# An antibody Fv against a Bacillus AP2-like integrase N-terminal domain-containing protein

## The starting interface

The starting design is an antibody Fv that sits across loops, a strand and a helix of an AP2-like integrase N-terminal domain-containing protein from Bacillus. All structures and binding effects described here are computed predictions, and none has been measured.

Target: MKKRTKYDDVYIDDNGVIFYQIECQSEGKRIRKKCKVGSDGKPFLSAFEAHKEVTRLKRELNQRRSNDHL

Starting design: VH: EVQLVQSGAEVKKPGESLKISCRGSGYNFANYDIGWVRQMPGKGLEWMGIIKIRLSVIRYSPSFQGQVTISADKSINTAYLQWSSLKASDTAMYYCARIPNDHLEEYYDKTYWGQGTLVTVSS VL: DIQMTQSPSSLSASVGDRVTITCRASQSIGSDLNWYQQKPGKTPKLLIYAASRLDSGVPSRFSGSGSGTDFTLTISSLQPEDFATYYCQQARDQSLESFGQGTKVEIK

Computed backbone of the complex, before any changes:
Amino acid sequence: MKKRTKYDDVYIDDNGVIFYQIECQSEGKRIRKKCKVGSDGKPFLSAFEAHKEVTRLKRELNQRRSNDHL
Amino acid sequence: EVQLVQSGAEVKKPGESLKISCRGSGYNFANYDIGWVRQMPGKGLEWMGIIKIRLSVIRYSPSFQGQVTISADKSINTAYLQWSSLKASDTAMYYCARIPNDHLEEYYDKTYWGQGTLVTVSS
Amino acid sequence: DIQMTQSPSSLSASVGDRVTITCRASQSIGSDLNWYQQKPGKTPKLLIYAASRLDSGVPSRFSGSGSGTDFTLTISSLQPEDFATYYCQQARDQSLESFGQGTKVEIK
């Protein structure tokens, strides 16, 4: 069903739609967030665009963890 | 075999409209993206933009945003590049190119180029 | 946007010379770099993809190296048919690809 790209967490479905899946914590549980659009609400044109979004989200999560120590 | 065949050379005057075509054959047209490249006389290659055929999603290079229209007709395996009002500075060779799929198995496939369409805009 | 800077803009060389052309990306592109050859009036011809892999039918005197931001195309022994313009192209962001400005290799 989903096909791999060269980027971790970035996939292509059977309809050619690029999406990412990331693991996060929600209410003490590990869940996978699946998203087919960028922060602008538009579909991804390339796996690289989705990769940039995943990278941004992971960096934001790391920043939140650092701030939590304050 | 994968082929991209472009429409013939055009000689136009400033202010006229133009739509040039790029027809793909030898592969599943909807599964690949088509990019457009401009080469002005004696100059380098410039990326203009891309259409993801299956989704009809378009991305323009910033310098071409609002200057041209990229489109496609999947029913006839054809992509288009269009001007509403040509300028003399639009005189160039225009190439279409089939971009490798982002799918891991196809990522390292080569780009296939059309033969080019020479557009001459002069008064 | 990923910008590609190519050096030199032109060079003069003799048959048999070793020619080196460099390309720098404004941000890391891993190994996602192509090299093209273009002769006057002809379409660009792929030489190298994935930074170092020769396309089918490309002579072994052509080689590519580098990763990240710095890349090199080398012609080990220049031949008469190699006088052309060479372009690098980043292929990491396939939705907004970009080319170096080109390097014209001329006969000395």

HC and LC mark the binder's heavy and light chains, each numbered sequentially rather than by an antibody scheme.

In CDR-H2, HC K52, V57 and R59 gather around target L45, and HC R59 forms a salt bridge with target E49. In CDR-H3, HC D102 hydrogen bonds to the backbone of target A47, while HC H103, L104 and Y107 follow the basic stretch from target K3 to K6. LC D32 pairs with target K6, and LC R92 and D93 rest against target F48.

## Around target K6 and the L45 to E49 segment

Round 1 combines HC K52F/H103I with LC D32Y, and the variant is predicted to bind worse. The original residues supply a hydrogen bond to the target L45 backbone, contact with target K3 and the salt bridge to target K6. Losing polar partners may be the cost, but the variant cannot be placed reliably.

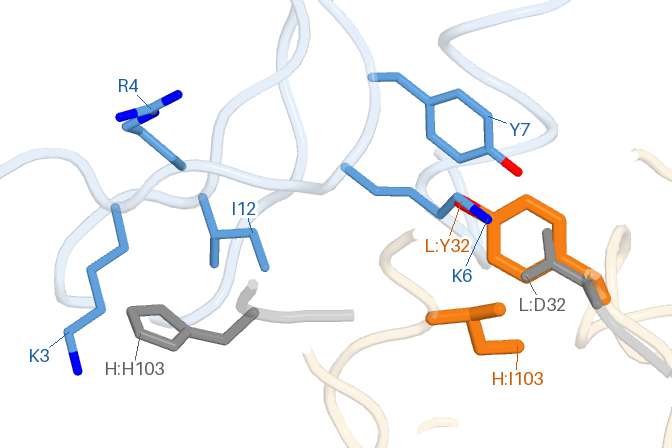
HC H103I and LC D32Y are laid onto the earlier pose near target K3 and K6, with old side chains gray, new ones orange and target residues blue. Here and below, any dashes link polar atoms that lie close in one sampled model; only those that persist from model to model count as bonds in the text.

In round 2, LC S95A is predicted to bind better and becomes the working design. Serine contacts target L45 and hydrogen bonds to target E49, whereas alanine only grazes them. Among several shifts, HC I50 reaches target L45 and HC D102 gains a hydrogen bond to the target F48 backbone, though HC L104 loses its bond to target R4. The benefit may come from this resettling.

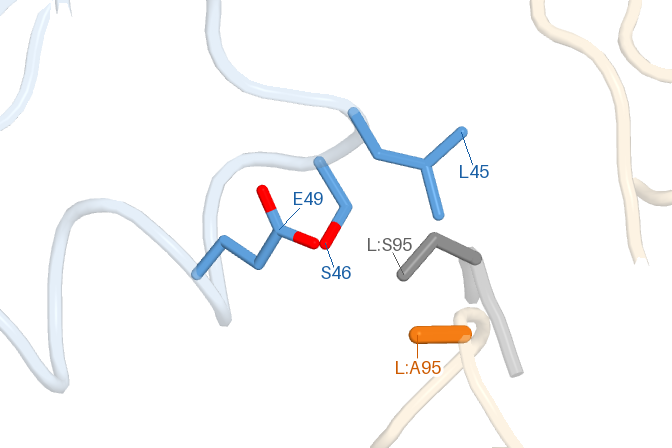
LC S95A is shown beside target L45, S46 and E49.

Round 3 tests HC D102L, which is predicted to bind far worse. Aspartate hydrogen bonds to the backbone of target A47 and F48, at the start of a helix, where exposed amide groups typically welcome a carboxylate. Leucine cannot accept such bonds, a likely reason for the loss, although no dependable pose emerges for it.

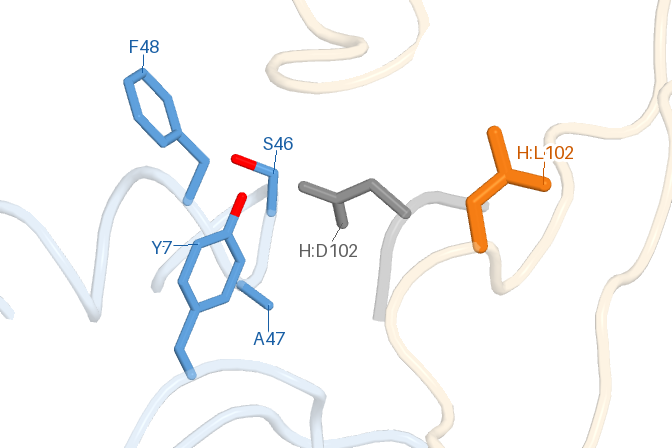
HC D102L is shown with target S46, A47 and F48.

With HC D33S/V57I and LC L96N, round 4 is predicted to bind better, and all three changes are kept. HC I57 lies against target P43 and L45 as valine does, and its extra carbon may fill that nonpolar patch more fully. Neither of the other new residues holds a steady contact. LC Q94 gains target S46, while HC D102 loses its bond to target F48. No single change can be credited.

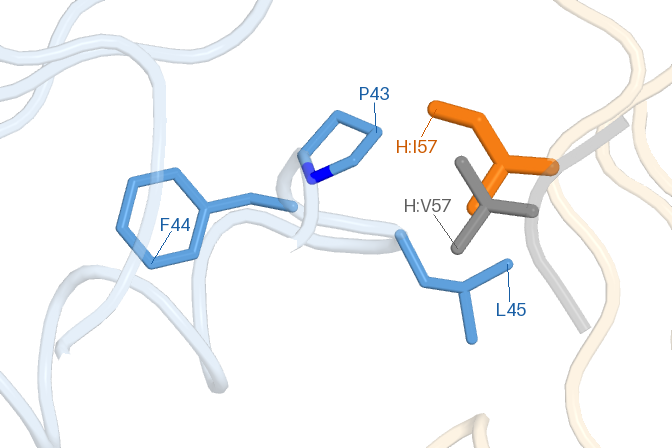
HC V57I appears beside target P43, F44 and L45.

Round 5 introduces HC R59H/D102M/H103S and is predicted to bind far worse. HC H59 keeps target L45, but trades the salt bridge with target E49 for a hydrogen bond and loses arginine's bond to the target P43 backbone. HC M102 and S103 form backbone hydrogen bonds with target K6, and the serine also bonds to target A47. These additions apparently cannot replace what the original side chains provide.

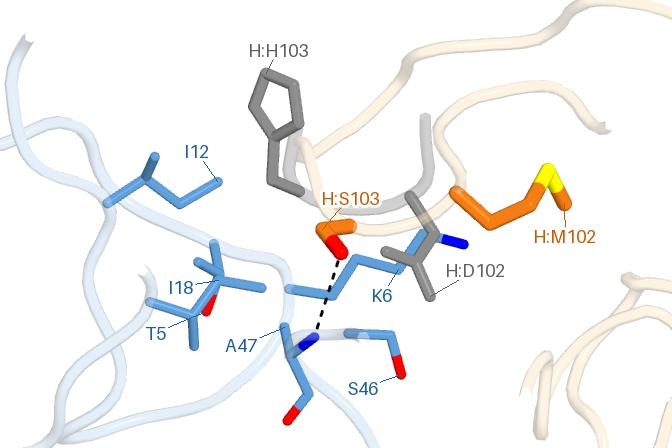
HC H103S and D102M are shown near target T5, K6 and A47.

## The target P43 patch and neighbouring loops

In round 6, HC I57W is predicted to bind worse. Tryptophan keeps target P43 and reaches target V17, but gives up the contact isoleucine makes with target L45. The broad ring probably fits this patch less well than a compact branched side chain.

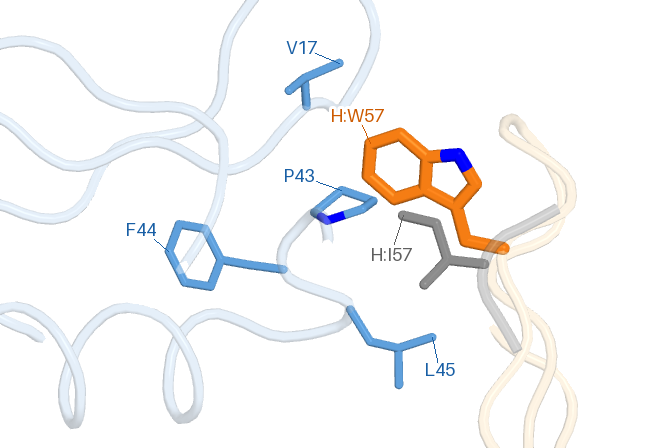
HC I57W is shown with target V17, P43 and L45.

HC H103Q, in round 7, leaves predicted binding about the same and is not kept. Histidine here touches target T5 and I12, while glutamine retains only the latter. The contact with target T5 seems to matter little in this setting.

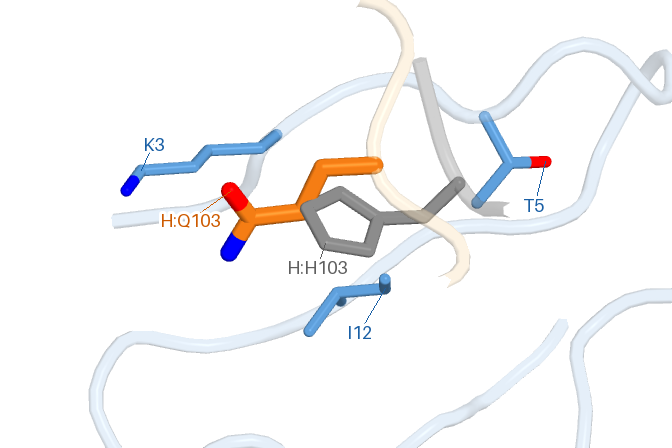
HC H103Q appears near target K3, T5 and I12.

Round 8 joins HC I57L/L104F with LC D93Q, and the result is predicted to bind worse. HC L57 preserves contact with target P43 and L45. HC F104 lies along target R4 to K6 and makes a backbone hydrogen bond, where leucine only brushes target R4. LC Q93, however, draws away from target F48. That loss may contribute, but the changes are not separated.

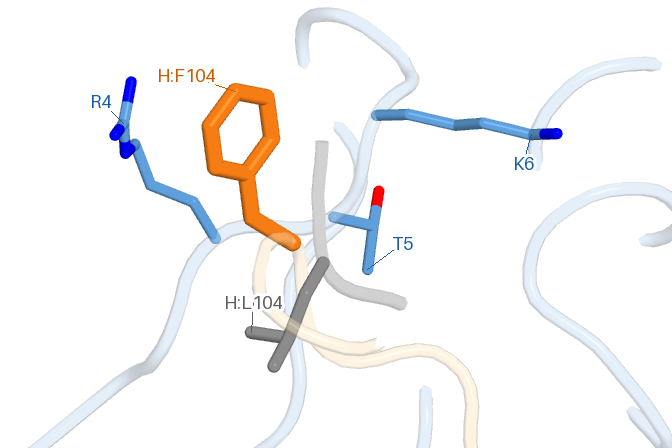
HC L104F is shown alongside target R4, T5 and K6.

The round 9 variant, HC L55T/R59K with LC A95G, is predicted to bind worse. Threonine largely loses leucine's contact with target V17. Lysine preserves the salt bridge to target E49 but not the hydrogen bond to the target P43 backbone, and glycine, like alanine, hardly meets the target. Positive charge alone may not reproduce the role of arginine's branched head group.

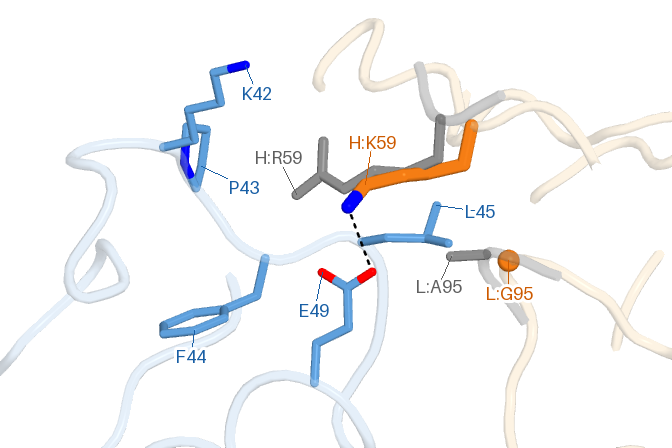
HC R59K and LC A95G are shown near target P43, L45 and E49.

## Target F48, L45 and the basic N-terminal stretch

Round 10 makes LC R92M, which is predicted to bind about as well as the working design and is not adopted. Methionine keeps the contact with target F48 and removes a positive charge near target K6. Relieving that apparent repulsion brings no clear gain by itself.

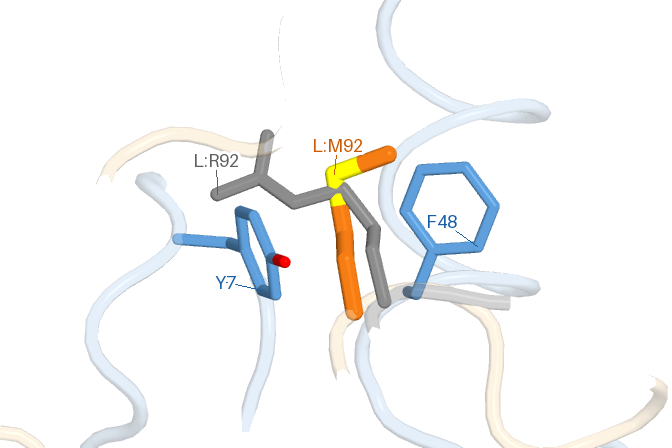
LC R92M appears beside target Y7 and F48.

In round 11, HC K52S/R54Y/R59Y is predicted to bind far worse. It replaces two side chains that rest on target L45, including the arginine that links target P43 and E49, while HC R54 only skims target N15. Disruption of this cluster is a plausible cause, though the new pose is too uncertain to interpret.

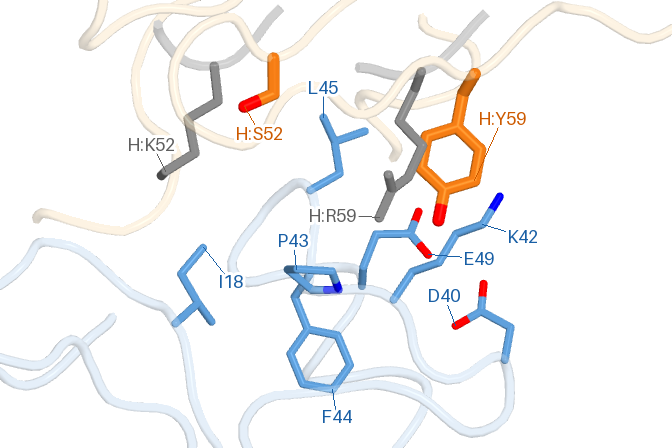
HC R59Y and K52S are shown with target P43, L45 and E49.

Round 12 combines HC N31S/E105P with LC R92M. It is predicted to bind better and becomes the working design. HC position 31 has no lasting contact before or after, and LC M92 stays on target F48. Proline gives up glutamate's salt bridge to target R4, yet HC D102 settles against target S46 and A47, and HC H103 meets target K3. Proline may favor a useful CDR-H3 shape. Since LC R92M alone is neutral, the gain probably needs one or both HC changes.

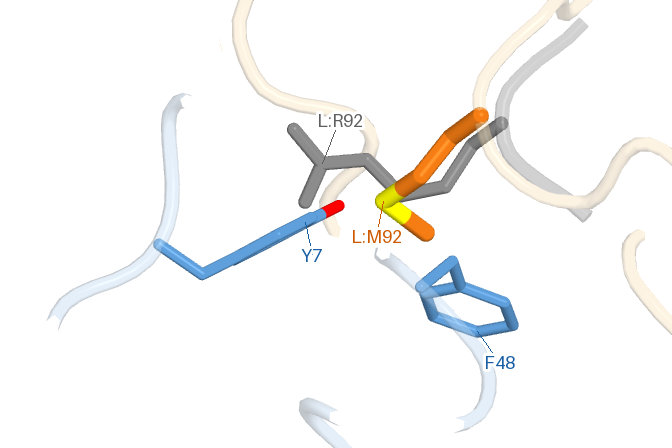
LC R92M is shown near target Y7 and F48.

## CDR-H3 and the surrounding contacts

Round 13 applies HC H103Q to this working design, and it is predicted to bind worse. Glutamine loses histidine's contact with target K3 and only grazes target R4 to K6. The backbone bond from HC L104 to target R4 also goes, as does the contact of HC Y107 with target K6. The contrast with round 7 suggests that histidine's value depends on how the loop sits.

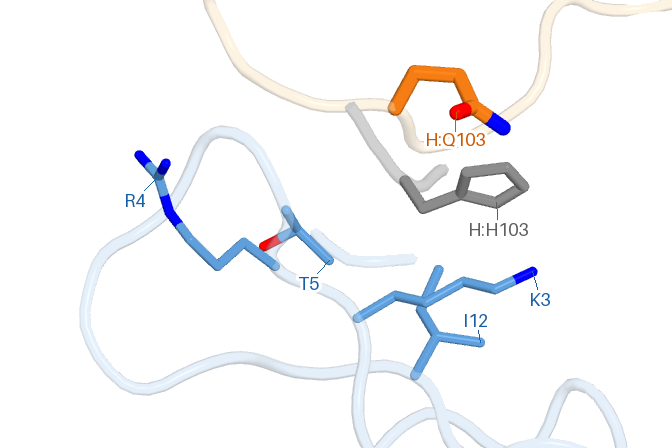
HC H103Q is shown with target K3, R4, T5 and I12.

In round 14, HC N101T/D102L/H103Q is predicted to bind worse. HC position 101 stays off the target, and leucine abandons aspartate's contacts with target I18, S46 and A47. HC Q103 instead hydrogen bonds to the backbone of target A47 and F48, perhaps partly replacing aspartate. In this arrangement HC L104 loses its hold on target R4 to K6.

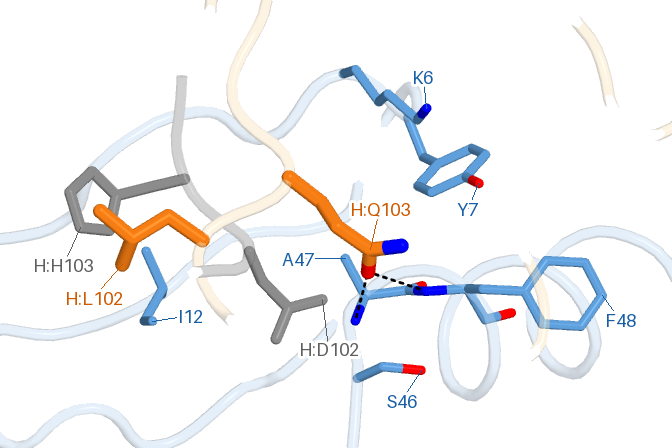
HC H103Q and D102L appear near target K6, A47 and F48, with the old binder laid onto the new pose.

HC N28T/N101T/D102L, in round 15, is predicted to bind far worse. The threonines make little or no contact, and leucine lies against target I12 instead of bonding to target A47. CDR-H3 also loses contacts with target K3, R4 and K6. No replacement bond to the helix appears, which may explain why the penalty exceeds that of round 14.

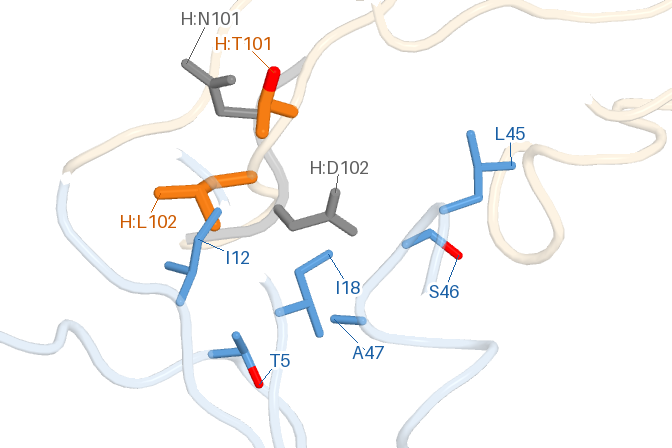
HC D102L and N101T are shown near target I12, I18 and A47.

Round 16 tests LC D93G, and the variant is predicted to bind worse. Aspartate rests against target F48, whereas glycine only brushes target S46, and neighbouring LC Q94 loses its contact with that serine. Removing the side chain probably costs packing and may loosen CDR-L3.

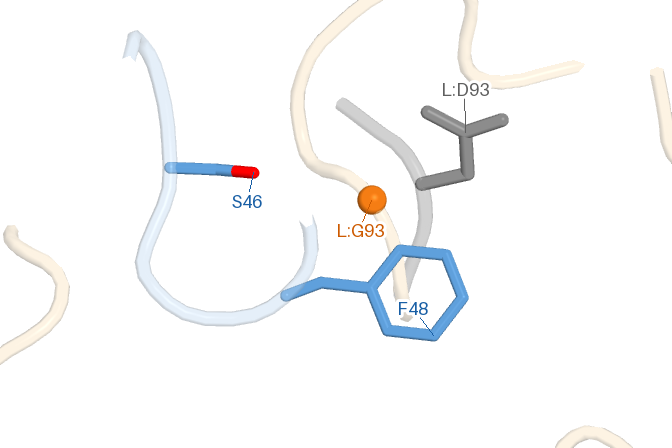
LC D93G appears beside target S46 and F48.

With HC N101T/D102L/Y108P, round 17 is predicted to bind far worse. None of the new residues holds a steady contact. Aspartate's bond to target A47 disappears, along with tyrosine's faint touch on target K6, and HC H103 and L104 lose contacts along the basic stretch. The pattern again suggests that HC D102 helps position the loop.

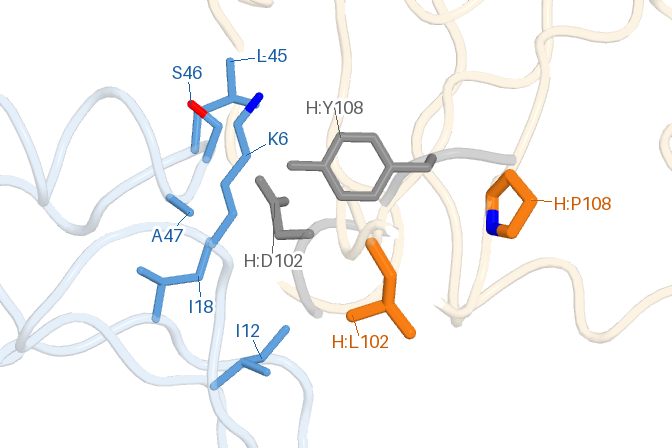
HC D102L and Y108P are shown with target K6, S46 and A47.

Round 18 pairs HC R54S/L55V with LC D93P and is predicted to bind worse. HC S54 remains peripheral, HC V55 meets target P43 in place of V17, and LC P93 leaves target F48. The pose shifts, gaining contacts at target D14 to G16 while losing those of HC I50 with target L45 and HC R59 with target P43. The exchange appears unfavorable, though no one change can be blamed.

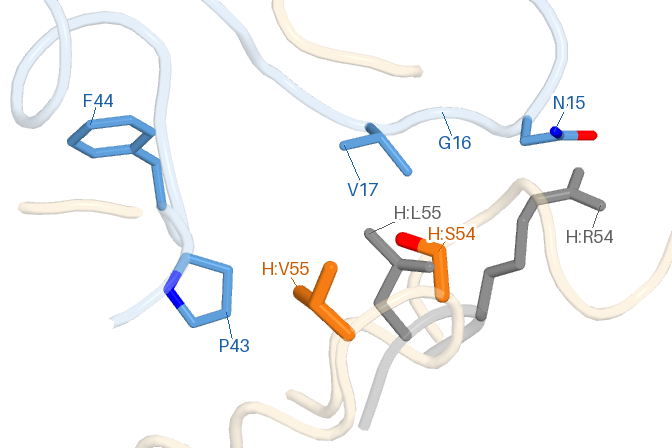
HC L55V and R54S are shown near target N15, V17 and P43.

## The resulting interface

The best design overall is that of round 12, carrying HC N31S/D33S/V57I/E105P and LC R92M/S95A/L96N. It is predicted to bind far better than the starting design, with moderate confidence in the modelled interface.

Final design: VH: EVQLVQSGAEVKKPGESLKISCRGSGYNFASYSIGWVRQMPGKGLEWMGIIKIRLSIIRYSPSFQGQVTISADKSINTAYLQWSSLKASDTAMYYCARIPNDHLPEYYDKTYWGQGTLVTVSS VL: DIQMTQSPSSLSASVGDRVTITCRASQSIGSDLNWYQQKPGKTPKLLIYAASRLDSGVPSRFSGSGSGTDFTLTISSLQPEDFATYYCQQAMDQANESFGQGTKVEIK

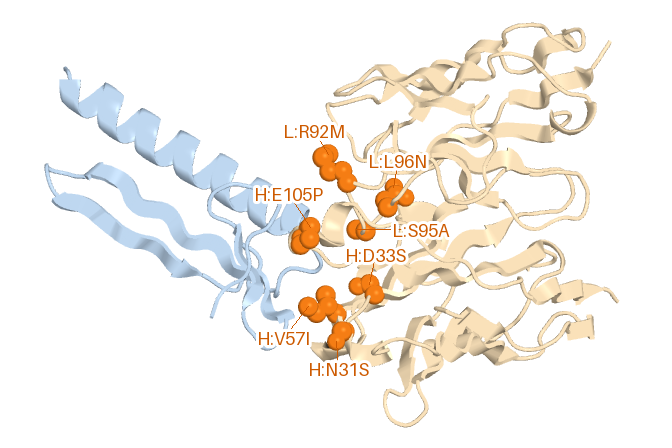
The whole final complex shows the target in pale blue, the binder in pale orange and side chains that differ from the start as orange spheres.

## What the target wants from a binder

The predictions most clearly favor aspartate at HC 102, accepting a hydrogen bond from the backbone where the target helix begins at A47. Every variant with leucine or methionine there is predicted to bind worse, usually far worse.

Around target V17, P43 and L45, they favor the aliphatic side chains of HC I50, L55 and I57, together with the long stems of HC K52 and R59. That arginine reaches both target E49 and the target P43 backbone. Support for the individual residues is tentative, as it comes mostly from combined changes, and HC I50 is never varied.

Along target K3 to K6, the favored arrangement has histidine at HC 103, a backbone hydrogen bond from HC L104, and HC Y107 and acidic LC D32 beside target K6. Target F48 accepts either long side chain tried at LC 92, arginine or methionine, with aspartate preferred at LC 93. Alanine is favored over serine at LC 95.

The predictions argue against tryptophan at HC 57, glycine at LC 93 and nonpolar replacement of HC D102. They also caution against judging a change by one contact: a design can give up a hydrogen bond or salt bridge and still be predicted to bind better, apparently when neighbouring residues settle more closely against the target.